# Minibinder substitutions against UPF0201 protein DRO42_00580

The target was UPF0201 protein DRO42_00580 from Candidatus Bathyarchaeota archaeon.

Target sequence: MTRVEIAVEAVVNPTESVEKVERAVRNVLGDVDLKQHTRGNTTVLECHMNGVESLRHLREQLRRARIRGAARALLTRSTQGSTLIFGLNRQAAYAGRVSFYHSREAPLGPIKITIRGDVDAAIRYLCEQ

Starting binder: NSEGKLSDEEIDELLKFLSKVGRILISTQEIREKYKDDKEIAEKLDEIIKILYQILNGFEDIV

Co-folded model of the target and the binder:
Amino acid sequence: MTRVEIAVEAVVNPTESVEKVERAVRNVLGDVDLKQHTRGNTTVLECHMNGVESLRHLREQLRRARIRGAARALLTRSTQGSTLIFGLNRQAAYAGRVSFYHSREAPLGPIKITIRGDVDAAIRYLCEQ
Amino acid sequence: NSEGKLSDEEIDELLKFLSKVGRILISTQEIREKYKDDKEIAEKLDEIIKILYQILNGFEDIV
Repeated sequence: MTRVEIAVEAVVNPTESVEKVERAVRNVLGDVDLKQHTRGNTTVLECHMNGVESLRHLREQLRRARIRGAARALLTRSTQGSTLIFGLNRQAAYAGRVSFYHSREAPLGPIKITIRGDVDAAIRYLCEQ
Repeated sequence: NSEGKLSDEEIDELLKFLSKVGRILISTQEIREKYKDDKEIAEKLDEIIKILYQILNGFEDIV
């Protein structure tokens, strides 16, 4: 039985290219199964995964960027009960960089990641392993 | 392997620049909402907002 469920969402703004948003997501999460949906006039890219091993590419990106300590602090305070929600900056992701989303600086929106279940195990996997 | 790719340092500087553009865009959108009933001002703000989006979207063409 899976201990964590992971949902990824990126809204494609009318000013953006779907292909470029897909590249941004794959640069930070690896070869994931992105599905495109239309929600009204808006395109949304979504992916659903199970298990902490789905996060291996993001773990490597955090390690290479040497930000695992700061990431641990941010992810811990972003946890409420058994749910962790955080965002990655999509323009940094397009350039192959991992950077956390800040809504006051990034009007295009995040690569939104929702982790449900054993969140502590997911944080340890991303930041300590 | 051809010349013309940005260095890691240049990408870092561009991302810092985009953060500033993003803050300006958000502030400009807030002002636009405040002046939504003033057609002349709202139209000028729409022009500024359009340029700011073009700057943000153009980043992907140079990296």

All structures and binding effects here were computed, and only experiments could confirm them.

1. Asp61Glu, in the binder's second helix, was predicted to be harmless. Either acid formed a salt bridge with target Lys20, so the extra length seemed unimportant. Binder Glu30 also paired with target Arg104, without overall benefit. The starting design remained the incumbent.

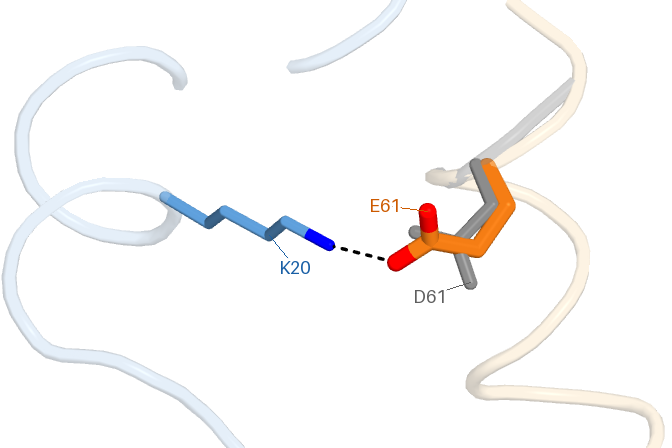
Asp61Glu beside target Lys20, with the old side chain in gray, the new one in orange and target residues in blue. Here and below, any dashes link polar atoms that lie close in one sampled model; the text follows the consensus of the predictions, so the two can differ.

2. Ser19Lys, in the first helix, was favored by the calculation. Serine had hydrogen-bonded to target Glu105, whereas lysine lay against it and formed a salt bridge, as did binder Arg23. Better charge pairing probably explained the gain, and this mutant became the incumbent.

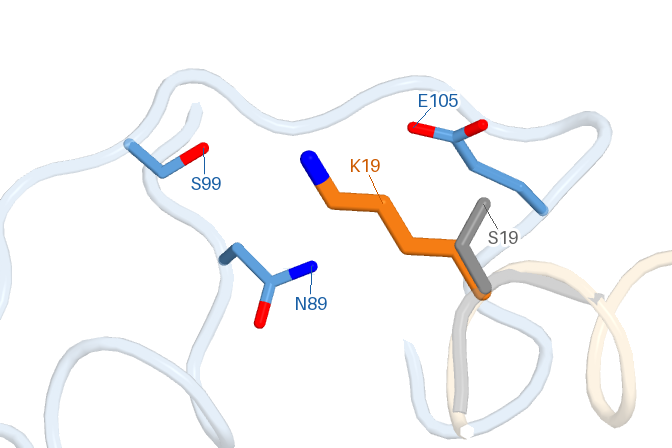
Ser19Lys with target Asn89, Ser99 and Glu105.

3. Ile11Tyr, in the first helix, was predicted to be very harmful. Tyrosine kept isoleucine's contact with target Arg97 and reached Ala95. However, binder Asp8 lost its backbone hydrogen bond to Arg97, and binder Leu18 left target Gln91. The bulky ring may have displaced the helix.

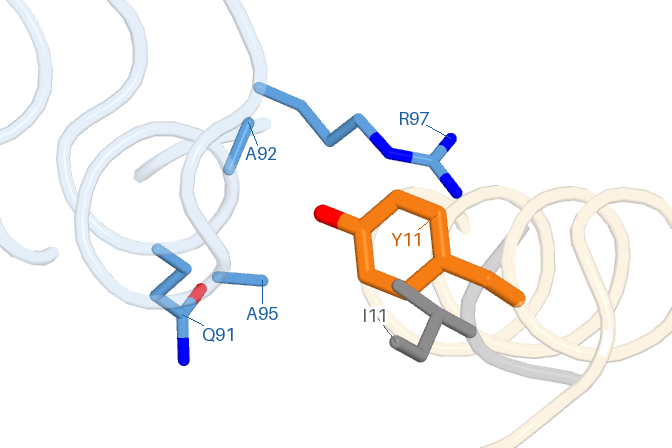
Ile11Tyr with target Gln91, Ala92, Ala95 and Arg97.

4. Asp8Gln/Ile11Asp/Lys19Gln/Gly22Tyr came out far behind in the prediction, with no reliable binding arrangement. It removed the charges that had paired with target Arg97 and Glu105, made position 11 acidic, and put a ring where glycine had skimmed target Arg104, Glu105 and Pro107. Any of these could have contributed.

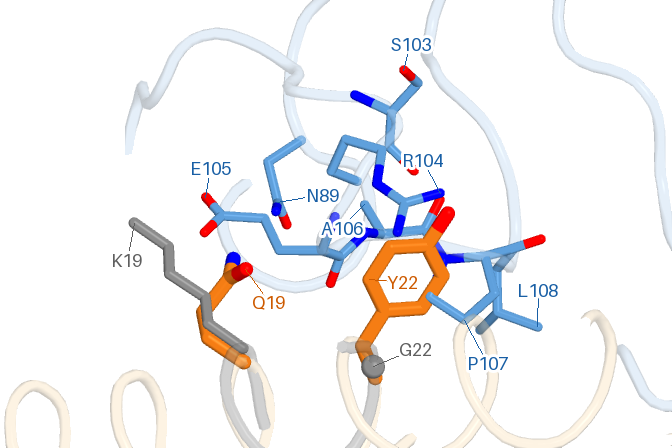
Gly22Tyr and Lys19Gln, laid onto the earlier design's pose, near target Arg104, Glu105 and Pro107.

5. For Ile11Asn, the predicted effect was strongly negative. The polar side chain only grazed target Arg97, while binder Leu18 and Phe59 lost contact with target Gln91 and Ala95, respectively. Together with the tyrosine result, this suggested that position 11 needed both nonpolar character and a close fit.

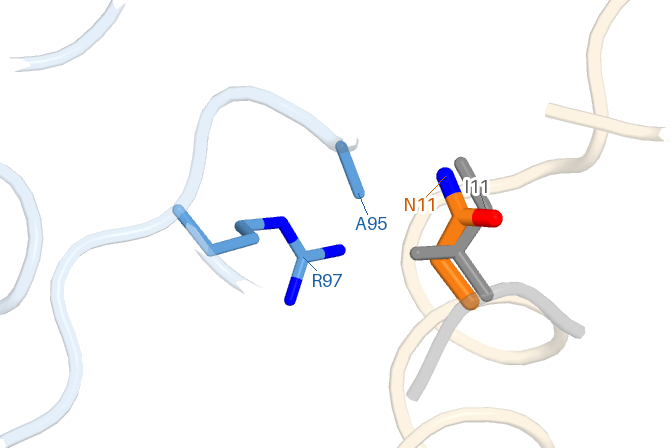
Ile11Asn with target Ala95 and Arg97.

6. Lys5Glu/Lys19Ser/Gly22Ser/Glu60Trp came out about level in the prediction. Tryptophan replaced an acid lying near target Glu16, hydrogen-bonded to that residue and the Lys20 backbone, and spread across a patch including Val21, Arg90 and Tyr94. Binder Ser22 bonded to the backbone of target Glu105, while position 5 stayed off the interface. Both salt bridges to Glu105 disappeared, so gains and losses may have cancelled. The incumbent stayed.

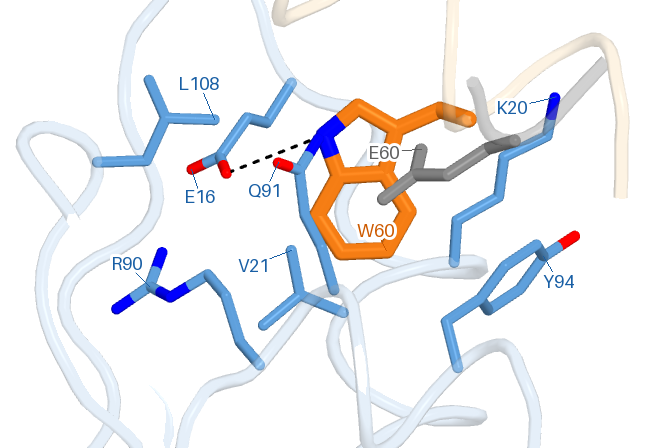
Glu60Trp with target Glu16, Lys20, Val21, Arg90 and Tyr94.

7. Arg23Glu/Glu30Lys/Leu56Pro was heavily disfavored by the calculation. Reversing the charge at 23 removed a salt bridge to target Glu105, and the new Lys30 found no steady partner. Proline touched target Gln91 and Leu108 but lost leucine's backbone hydrogen bond to Gln91 and its contact with Pro107. It may also have distorted the second helix, though its effect was not isolated.

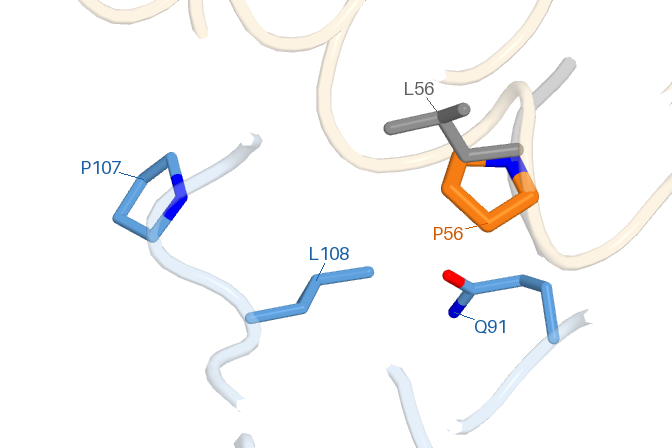
Leu56Pro with target Gln91, Pro107 and Leu108.

8. Lys19Glu/Glu30Arg/Glu60Leu/Asp61Pro had a strongly negative predicted effect and yielded no dependable model of the complex. In the incumbent's arrangement, it would have set an acid against target Glu105 and a base near Arg104, and removed both acids near Lys20. Charge mismatch was a plausible cause, as was proline in the helix.

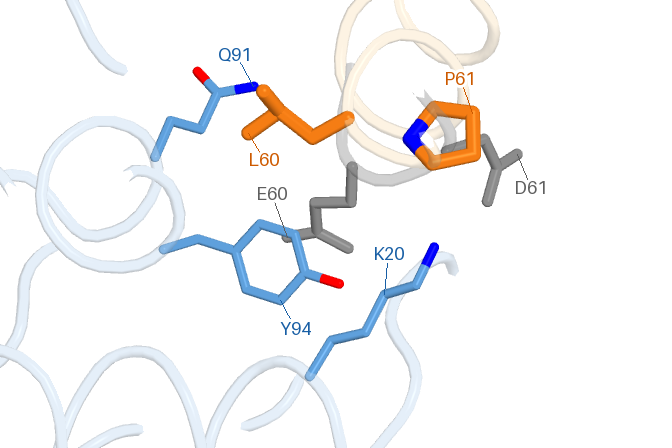
Glu60Leu and Asp61Pro with target Lys20, Gln91 and Tyr94.

9. Leu15Ile/Ile26Thr/Glu30Asp/Asn57Tyr was predicted to be helpful and became the incumbent. Binder Ile15 kept leucine's contacts with target Ala92 and Arg97. Target Arg104 gained a backbone hydrogen bond from binder Thr26, a salt bridge from Asp30 and a hydrogen bond from Ser27. Binder Tyr57 retained one of asparagine's hydrogen bonds to target Thr15 and extended to Glu16 and Leu108, while binder Lys19 bonded to target Ser99. The polar network and the aromatic packing could each have helped.

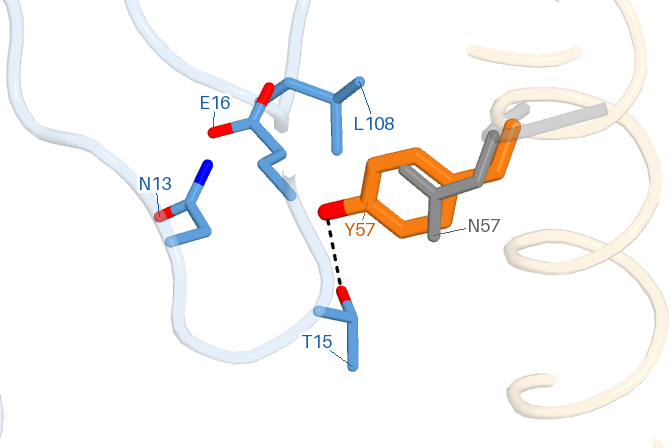
Asn57Tyr with target Asn13, Thr15, Glu16 and Leu108.

10. Arg23Lys made little difference to the prediction, and the incumbent stood. Lysine still rested against target Glu105 but lacked arginine's salt bridge. That bridge appeared dispensable, perhaps because binder Lys19 already paired with the same acid.

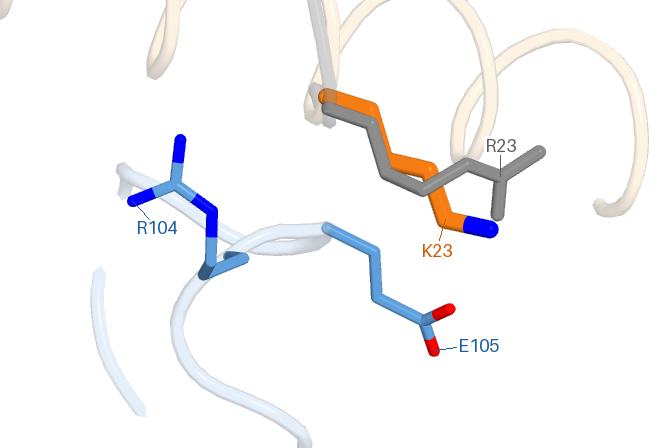
Arg23Lys with target Arg104 and Glu105.

11. Ile11Leu/Asp12Glu/Leu25Lys/Leu56Val fell far behind in the prediction. Binder Leu11 still touched target Arg97 and added Ala95, but Glu12 lost aspartate's salt bridge to Arg97. Binder Lys25 stayed against target Pro107, and Val56 kept the backbone hydrogen bond to target Gln91. Elsewhere, binder Leu18 and Ser27 lost their contacts. Even with largely conservative substitutions the fit seemed to slip, though no single cause could be assigned.

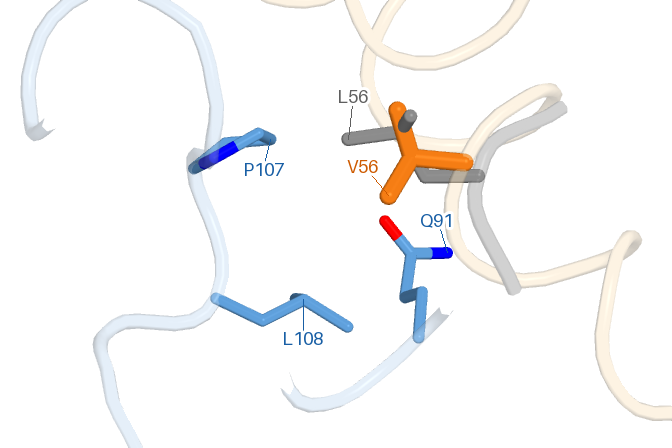
Leu56Val with target Gln91, Pro107 and Leu108.

12. Leu18Val/Arg23Lys/Glu60Pro came out ahead in the prediction and replaced the incumbent. Binder Val18 still met target Gln91, and Lys23 behaved as it had alone. Proline kept glutamate's packing against target Lys20 and Tyr94 without its likely repulsion from Glu16, and this close to the chain's end it may have disturbed the helix little. Binder Ile15 and Tyr57 also reached target Ala95 and Asn13, respectively. The individual contributions remained unresolved.

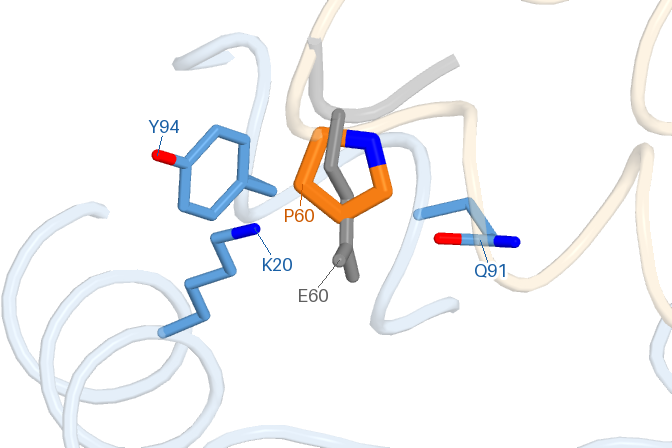
Glu60Pro with target Lys20, Gln91 and Tyr94.

13. Ile51Ser, in the second helix, was predicted to be harmless and was not carried forward. Neither side chain made steady contact with the target, which probably explained the tolerance.

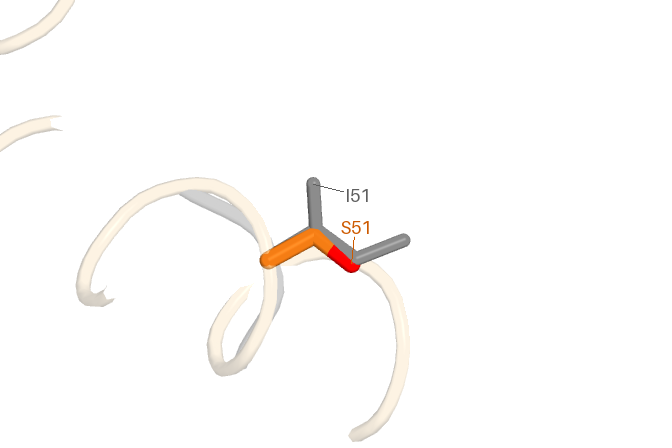
Ile51Ser, with no target residue close enough to be drawn.

14. For Ser27Asp, in the first helix, the predicted effect was neutral, leaving the incumbent in place. A salt bridge to target Arg104 replaced the hydrogen bond. With binder Asp30 already paired there, another acid may have had little to add.

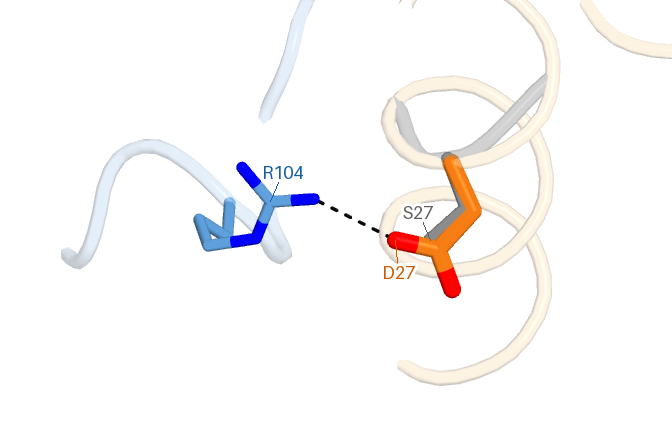
Ser27Asp with target Arg104.

15. Ile15Leu/Thr26Lys/Pro60Trp was disfavored by the calculation. Tryptophan again covered the broad patch around target Lys20, but binder Leu15 no longer reached target Ala95. Binder Lys26 lost threonine's hydrogen bond to the backbone of target Arg104 and brought a positive charge beside it. Binder Val18 and Ser27 lost their contacts, and Lys19 its salt bridge. These scattered losses apparently outweighed anything the large ring offered.

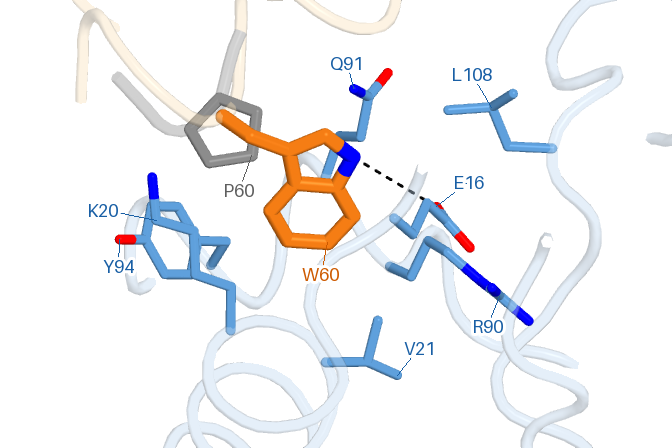
Pro60Trp with target Glu16, Lys20, Val21, Arg90 and Tyr94.

16. Lys23Tyr/Asp30Asn/Phe59Leu was predicted to be very harmful, and its placement on the target was uncertain. It removed a base beside target Glu105, neutralized the partner of Arg104 and replaced the ring lying against Gln91. Without a trustworthy structure, these possible causes could not be separated.

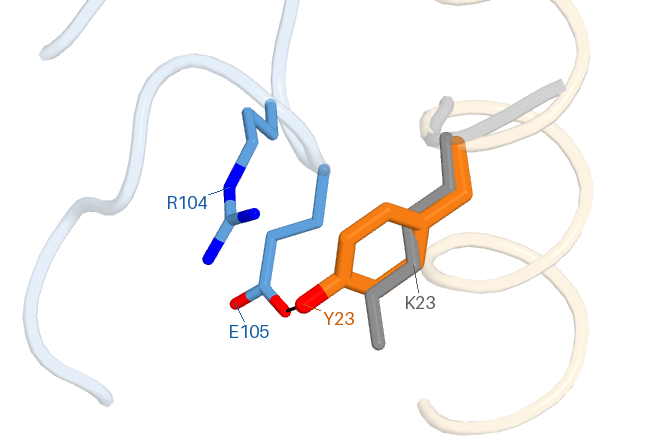
Lys23Tyr with target Arg104 and Glu105.

The best design was mutant 12, which came out far ahead of the start and had a confidently predicted interface. It carried Leu15Ile/Leu18Val/Ser19Lys/Arg23Lys/Ile26Thr/Glu30Asp/Asn57Tyr/Glu60Pro.

Final binder: NSEGKLSDEEIDELIKFVKKVGKILTSTQDIREKYKDDKEIAEKLDEIIKILYQILYGFPDIV

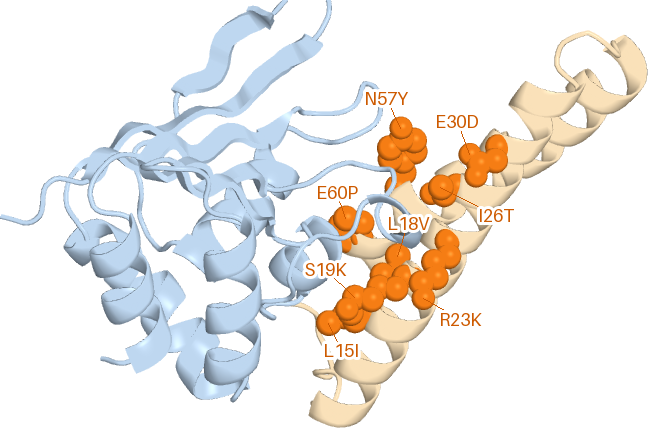
The final complex, with the target in pale blue, the binder in pale orange and side chains that differ from the start as orange spheres.

Along the binder's first helix, the predictions favored matching the target's charges: aspartates at 8 and 12 for Arg97, lysine at 19 for Glu105, and small polar residues at 26 and 27 with aspartate at 30 for Arg104. They also favored compact nonpolar side chains at 11, 15 and 18, against target Arg97, Ala92, Ala95 and Gln91. Lys19 and Ile11 had the firmest support, from single substitutions.

In the second helix, the favored design placed Tyr53 and Leu56 against target Leu108, Tyr57 across target Thr15 and Glu16, and Phe59 against target Gln91. It also had an uncharged residue at 60, near target Glu16, and an acid at 61 for target Lys20. Much of this evidence came from combined substitutions or unchanged positions.

The predictions argued against a bulky ring or a polar residue at 11 and, less directly, against proline at 56 or like charges facing target Arg104 and Glu105. They gave little reason to seek a larger contact patch at the expense of existing interactions.